# Designing a nanobody against a RelE/StbE toxin from Enterococcus asini

The target is a RelE/StbE family addiction module toxin: MATIATSYTPFIATFFTKPTEETKLLDFIQTKLPIYVAQRSPKIKPVAGSQHLYELKVHIGADFYRLAYRYESNQIQALYLTKTLRKVHFDREVLRFLRSSS

The starting binder is a 118-residue nanobody: QVKLEESGGGLVQAGGSLRLSCAASGSTSSLLIVGWFRQAPGKEREFVADILRANGVTYYADSVKGRFTIYRDNYKNTVYLQMNSLKPEDTAVYYCNAFSARDAKSYWGQGTQVTVSS

Predicted starting complex, target first:
């Protein structure tokens, strides 16, 4: 069975300054997110209708966030995290972020 | 895999109008957000407007709100910028930009000059 590999960008790696929250985020990306992806969880939505970019809400500490990731060829790359939970605002925020980072 | 071609620039008197076009070719179904930026001589490139492919939602820089309208024609893979009530400070080279999720990168057009005389 093919294993889903995980990675994350420097933005993700440095999003939290507190070690506890950082550890929870990275553990989610490395251990839980692949399970959600493999199971085709209904919690996962495409970013702006993309066939390449996806997102889901994640609870870290006391707060909810939306995590955007790229999924290609059994590889997950976490790209962006934000407290912006309203979908229409989140999608533009992600795309503007990726536009400026490219 | 994506090419953007701008057109519609030119010389116009203050108060006049122009419509810019950005025609996209290649792998256009992967373009998620398309927009316009502009750069005046000696200044940094600045955001003007963009539009999301999925839902058609638009955003504008404060300096152009109420005067400029971005819209698209999906059948022609073309995004337009209608520029009304033009001012001399709108003088710049206007660039189309599109972000491709498939290619994980932005594409830029060659730019089209807009000159607004007083």
């Amino acid at each position: 069975m093919a294993t889903i590999a995980t990675s994350y960008t420097p933005f993700i790696a440095t999003f939290f300054t507190k070690p506890t929250e950082e550890t929870k985020l990275l553990d989610f990306i490395q251990t839980k997110l692949p399970i959600y992806v493999a199971q085709r969880s209904p919690k996962i939505k495409p970013v702006a209708g993309s066939q390449h970019l996806y997102e889901l809400k994640v609870h870290i500490g006391a707060d909810f966030y939306r995590l955007a990731y790229r999924y290609e060829s059994n590889q997950i790359q976490a790209l962006y995290l934000t407290k912006t939970l309203r979908k229409v605002h989140f999608d533009r925020e992600v795309l503007r972020f990726l536009r400026s980072s490219s | 895999q994506v090419k953007l071609e701008e057109s519609g620039g030119g010389l116009v008197q203050a108060g006049g109008s122009l419509r810019l076009s950005c025609a996209a070719s290649g792998s256009t179904s992967s373009l998620l957000i398309v927009g316009w930026f502009r750069q005046a001589p000696g200044k940094e490139r600045e955001f003007v407007a963009d539009i999301l492919r999925a839902n058609g939602v638009t955003y504008y820089a404060d300096s152009v709100k109420g005067r400029f309208t971005i819209y698209r024609d999906n059948y022609k893979n073309t995004v337009y910028l209608q520029m009304n009530s033009l001012k001399p400070e709108d003088t710049a080279v206007y660039y189309c930009n599109a972000f491709s999720a498939r290619d994980a990168k932005s594409y830029w057009g060659q730019g089209t000059q807009v000159t607004v005389s007083s």

Residues are numbered sequentially along each chain, not by an antibody scheme. The site on the target comprises a helical face (D91, R92, L95, R96, L98, R99), strand residues (L53, R70, Q77, L79) and loops (V47 to S50, H52, S102). All structures here are predicted, and each effect is a comparison of computed interfaces, not a measurement.

Each round changes the parent, meaning the best design so far. A variant is carried forward only if it is computed to be better.

## Round 1: D50Q/V57I/F99I

Binder D50 forms salt bridges with target R92 and R99, V57 grazes target V88, and F99 lies against target L95, L98 and R99. Computed binding goes down sharply, and the variant cannot be placed with confidence. Losing both a charge partner and a broad ring probably weakens the hold on the helix.

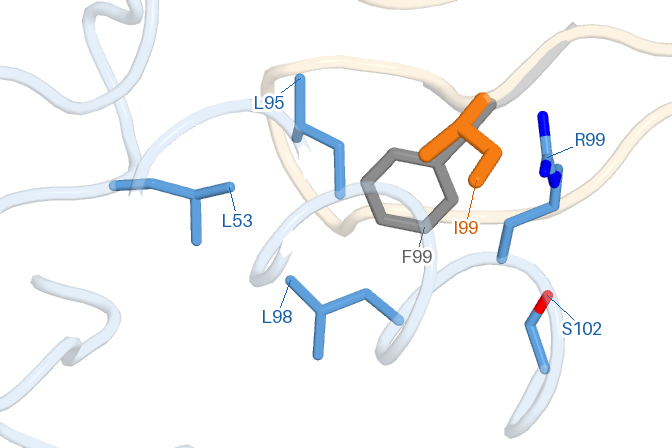
F99I near target L95, L98 and R99, with the variant laid onto the parent's pose, the old side chain gray, the new one orange and target residues blue. Throughout, dashed lines are the polar contacts of just the one model drawn; the text counts only contacts that most of the models share.

## Round 2: L32V/Y59W/F99L

Binder L32 touches target S50 and L95, Y59 rests on target R92, and F99 covers the helix. The variant is far inferior by the score. W59 still meets R92, but V32 no longer reaches L95, and the leucine at 99 misses target R99. The two smaller side chains may leave the helix less well covered.

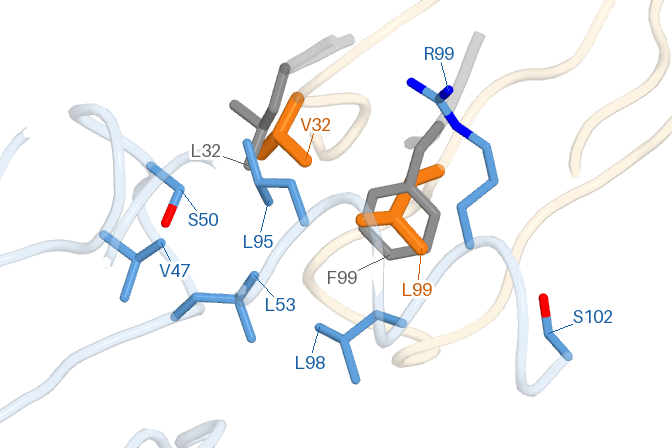
F99L and L32V with target S50, L95, L98 and R99.

## Round 3: L32Y

Binder L32, between target S50 and L95, now changes alone. Predicted binding is greatly reduced. Tyrosine keeps both neighbors, and binder L52 gains contact with L95, so the contacts do not explain the drop. The ring may be too bulky here.

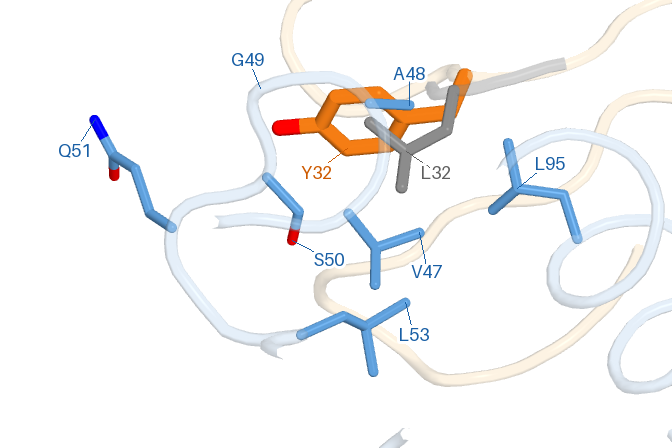
L32Y beside target V47, S50 and L95.

## Round 4: R102Y

Binder R102, in CDR3, leans on target H52 and hydrogen-bonds through its backbone to target R70. The change is computed to be unfavorable. Tyrosine preserves both contacts, although binder A101 loses its backbone bond to R70. A rigid ring may suit this spot less than a flexible, positive chain.

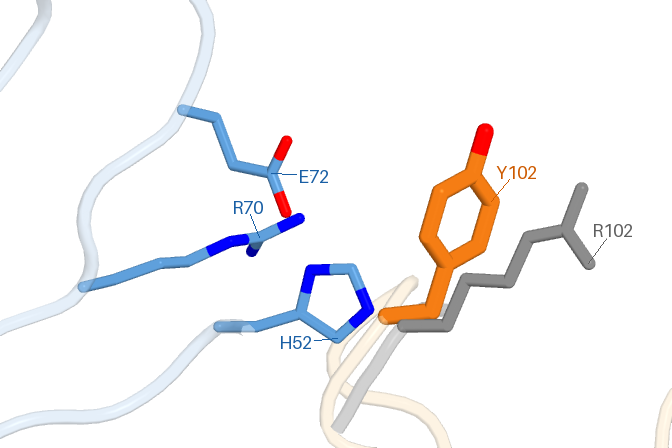
R102Y with target H52, R70 and E72.

## Round 5: L32F

Phenylalanine replaces the leucine that contacts target S50 and L95. The calculation disfavors it, though less than tyrosine. Both contacts persist, and binder D50 and Y59 gain target R96. However, binder F99 loses target L95, N97 loses target R99, and R102 loses its bond to target R70, suggesting that the ring displaces CDR3.

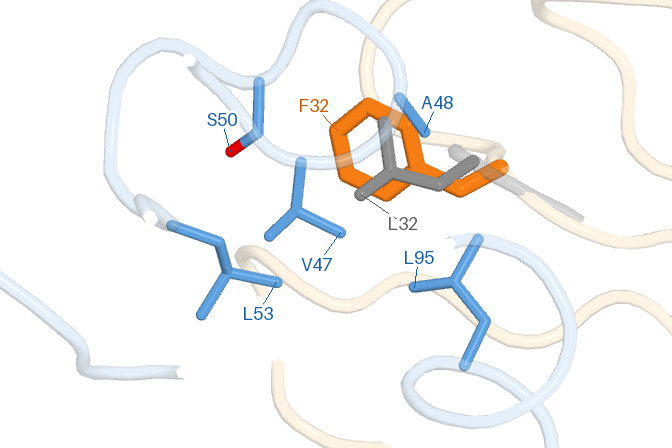
L32F near target S50, L53 and L95.

## Round 6: A104L

Binder A104 only brushes target R70 and S102. Computed binding goes up, and this variant becomes the parent. Leucine reaches target R70 and L79, probably filling a nonpolar patch on the strands that alanine leaves open. Binder A101 again loses its bond to R70, so that bond appears dispensable.

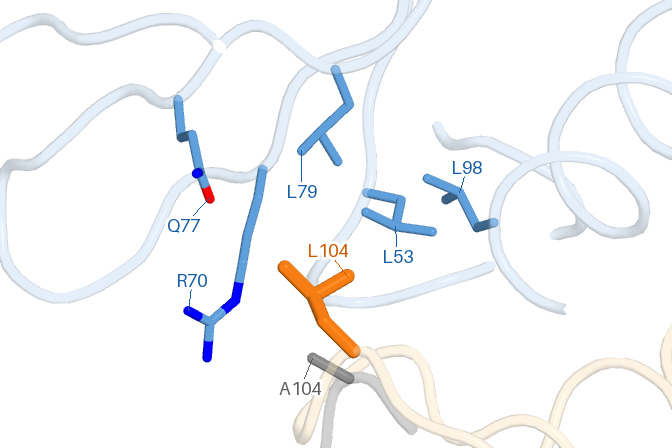
A104L with target L53, R70, Q77 and L79.

## Round 7: L32D/F99M/R102Y

In the parent, L32 meets target S50 and L95, F99 meets target L95, L98 and R99, and R102 meets target H52 and R70. Predicted binding is reduced. D32 hydrogen-bonds to S50 and Y102 adds target E72, but M99 loses L95. The new contacts apparently fail to compensate, and R102Y is already unfavorable alone.

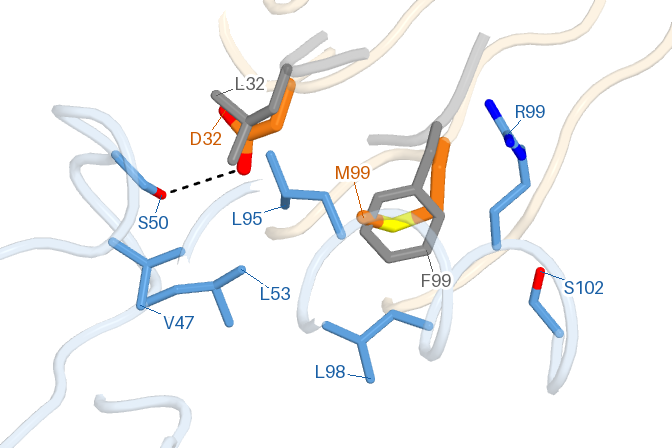
F99M and L32D with target S50, L95, L98 and R99.

## Round 8: F99L/L104E

Binder F99 sits on the target helix, and L104 on target R70 and L79. The pair is strongly disfavored by the calculation, which finds no reliable binding position. Glutamate could in principle pair with R70, but weakening two nonpolar contacts at once probably costs more.

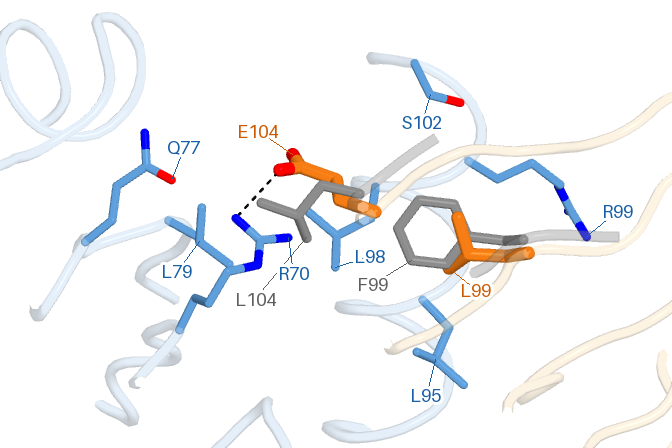
L104E and F99L with target R70, L79, L95 and R99.

## Round 9: F99I/L104S

The same two binder residues, on the helix and strands respectively, become isoleucine and serine. Computed binding falls steeply. I99 retains all three helix neighbors, while S104 hydrogen-bonds to target R70 but gives up L79. Binder L52 also slips off target R92. New polar contacts seem a poor substitute for close nonpolar packing.

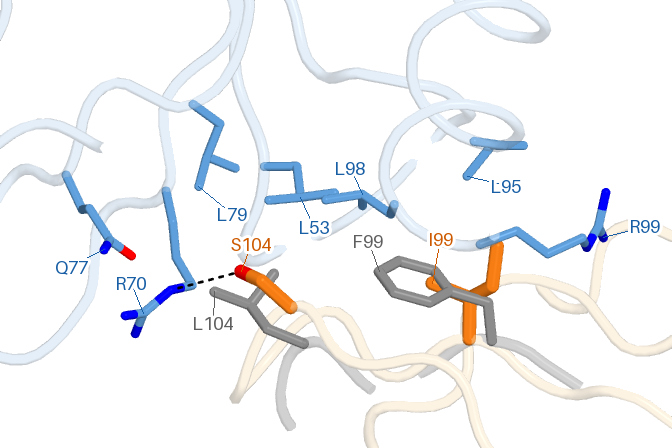
L104S and F99I with target R70, L79, L95 and L98.

## Round 10: Y59F/R102G/S106G

Binder Y59 lies on target R92, R102 on target H52, and S106 makes backbone and side-chain hydrogen bonds to target S102. The result is much inferior by the score. F59 keeps R92 and the glycines keep the backbone bonds, but both side-chain contacts vanish. Two glycines may also loosen CDR3.

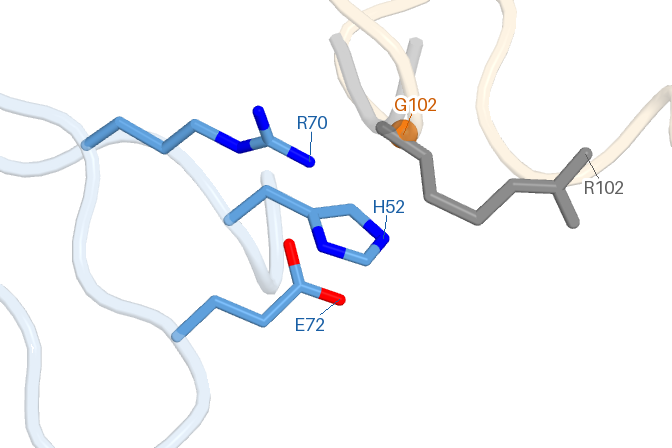
R102G near target H52, R70 and E72.

## Round 11: F99E/R102L

Binder F99 contacts target L95, L98 and R99, while R102 contacts target H52 and R70. The combination is computed to be highly unfavorable, with no dependable model of the complex. Despite the nearby arginine, a carboxylate is probably ill suited to lying against two leucines.

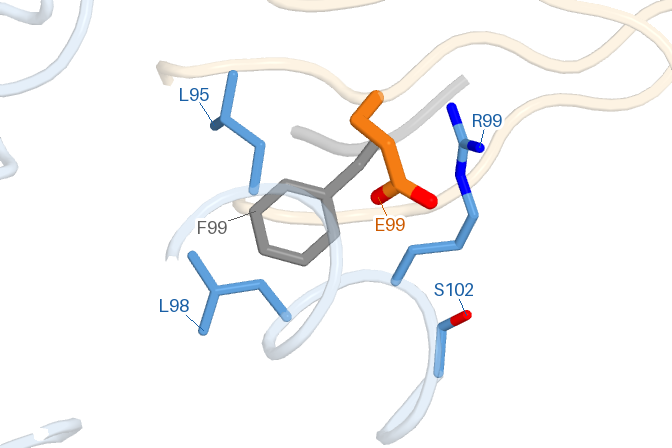
F99E with target L95, L98 and R99.

## Round 12: A54E/V57S

In CDR2, A54 touches target A48, and V57 barely reaches target V88. Predicted binding is improved, and both changes enter the parent. E54 spans target A48 and G49, although it approaches the like-charged D91. S57 makes backbone and side-chain hydrogen bonds to target R92. Either gain could be responsible.

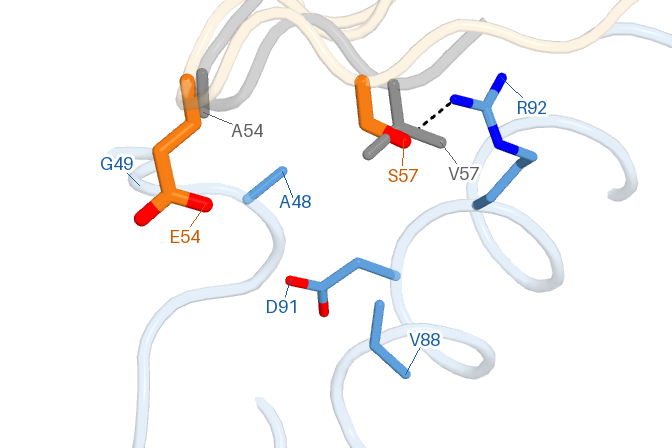
A54E and V57S with target A48, G49, D91 and R92.

## Round 13: T28V/K105R

Binder T28 has no stable target contact, and K105 skims target S102. Predicted binding is essentially unchanged, so the parent stays. Neither replacement gains a partner, as expected outside the core of the interface.

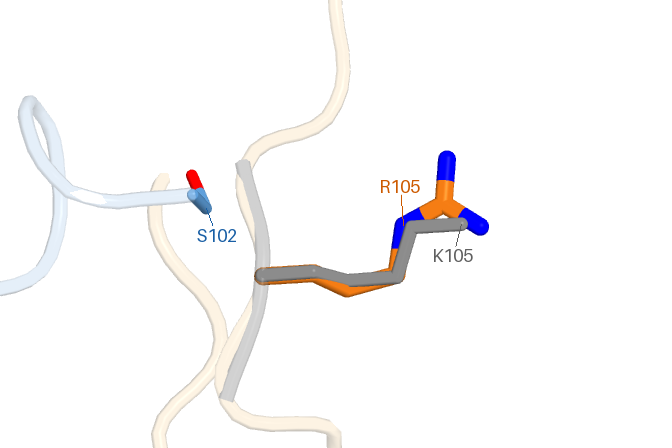
K105R beside target S102.

## Round 14: T28V/L31I/S100T

None of these three binder residues touches the target consistently. The calculation has no clear preference. The replacements also stay clear of the target, and binder A101 loses target H52 without apparent cost.

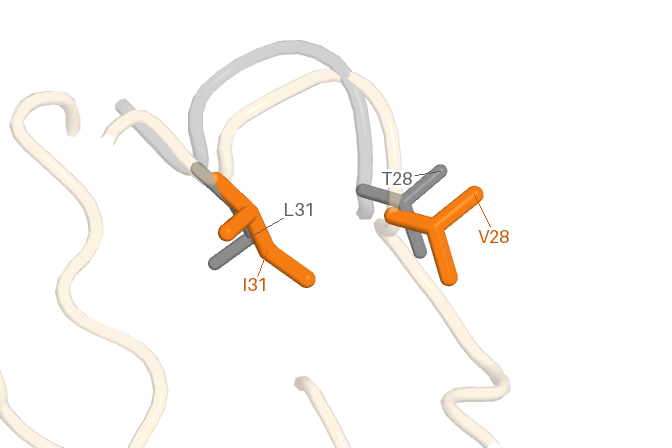
T28V and L31I, with no target residue close enough to draw.

## Round 15: D50H/F99H/S106N

Binder D50 now pairs with target R92, R96 and R99, F99 covers the adjoining leucines, and S106 hydrogen-bonds to target R99 and S102. Computed binding drops heavily, and the variant's placement is uncertain. Histidine likely supplies neither aspartate's negative charge nor phenylalanine's nonpolar face.

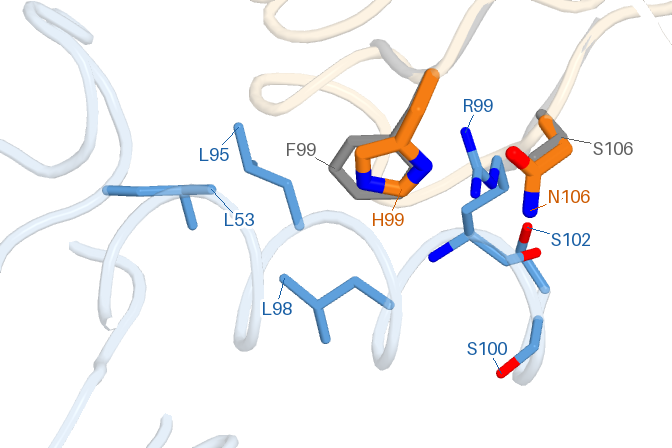
F99H and S106N, laid onto the parent's pose, with target L95, L98, R99 and S102.

## Round 16: L31I/T58G/K105R

Binder L31 makes no lasting contact, while T58 and K105 lightly touch target R92 and S102, respectively. The variant is superior by the score and becomes the parent. Its contacts are unchanged and do not explain the gain. Because L31I and K105R appear in neutral rounds, suspicion falls on G58, which might relax the backbone beside S57, but no variant isolates it.

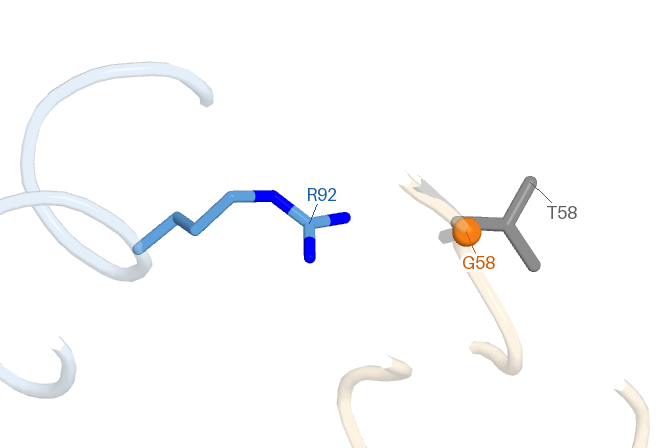
T58G near target R92.

## Round 17: D50L/F99L/R105M

Binder D50 engages three target arginines, F99 packs against the same helix, and R105 is marginal to target S102. Predicted binding is severely reduced, and no trustworthy complex emerges. Leucine cannot form salt bridges, which probably compounds the loss of the ring.

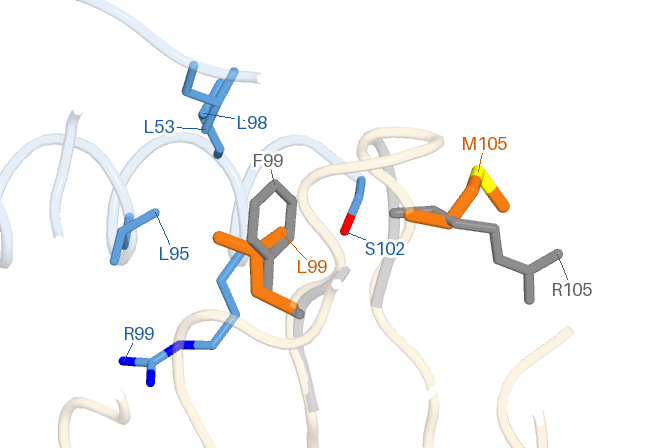
F99L and R105M, laid onto the parent's pose, with target L95, L98, R99 and S102.

## Round 18: R102K

Binder R102 rests on target H52, with its backbone bonded to target R70. Computed binding holds about level, and the parent is retained. Lysine keeps both contacts, suggesting that either long, positive side chain serves.

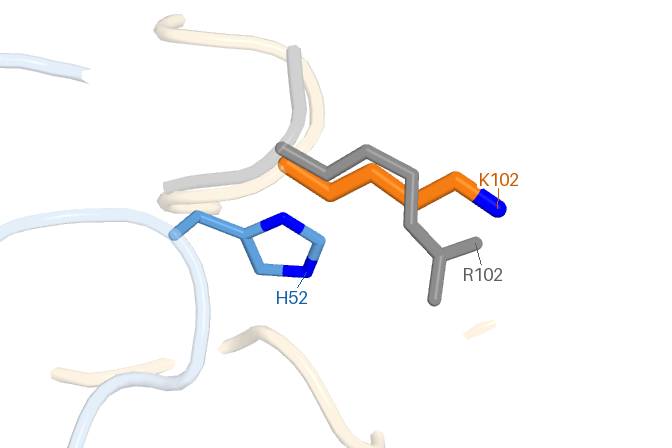
R102K beside target H52.

## What the target wants

The best design comes from round 16 and carries L31I/A54E/V57S/T58G/A104L/K105R: QVKLEESGGGLVQAGGSLRLSCAASGSTSSILIVGWFRQAPGKEREFVADILRENGSGYYADSVKGRFTIYRDNYKNTVYLQMNSLKPEDTAVYYCNAFSARDLRSYWGQGTQVTVSS

Its predicted binding is far better than that of the start, and its interface is modelled with confidence.

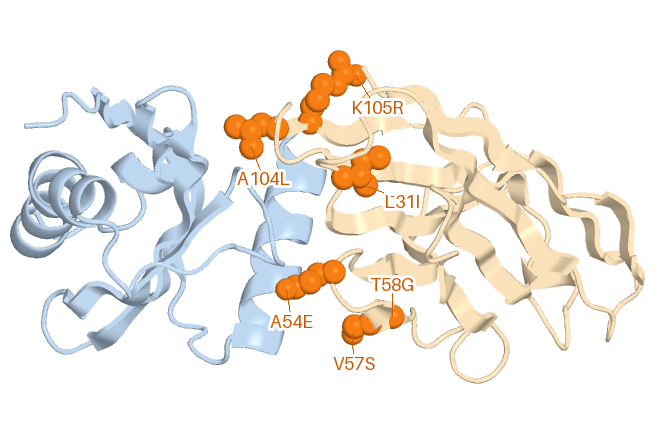
The final complex, with the target pale blue, the binder pale orange and the changed side chains as orange spheres.

On the target helix, the predictions favor an acid at binder position 50, facing R92, R96 and R99, and phenylalanine at binder position 99, covering L95, L98 and R99. Every variant that replaces either is disfavored, although neither is ever changed alone. Binder I33, F37, L52, Y59 and N97 complete this face.

Against the target's loops and strands, the calculations prefer leucine at binder position 32, leucine at 104 to reach target R70 and L79, and arginine or lysine at 102 beside target H52. Binder E54 and S57 are favored as a pair, and S106 supplies hydrogen bonds to target S102.

The predictions argue against aromatic rings at binder position 32 and tyrosine at 102. Less directly, they discourage glycines at 102 and 106, and trading nonpolar packing at 99 or 104 for polar groups, even when a target arginine lies close by.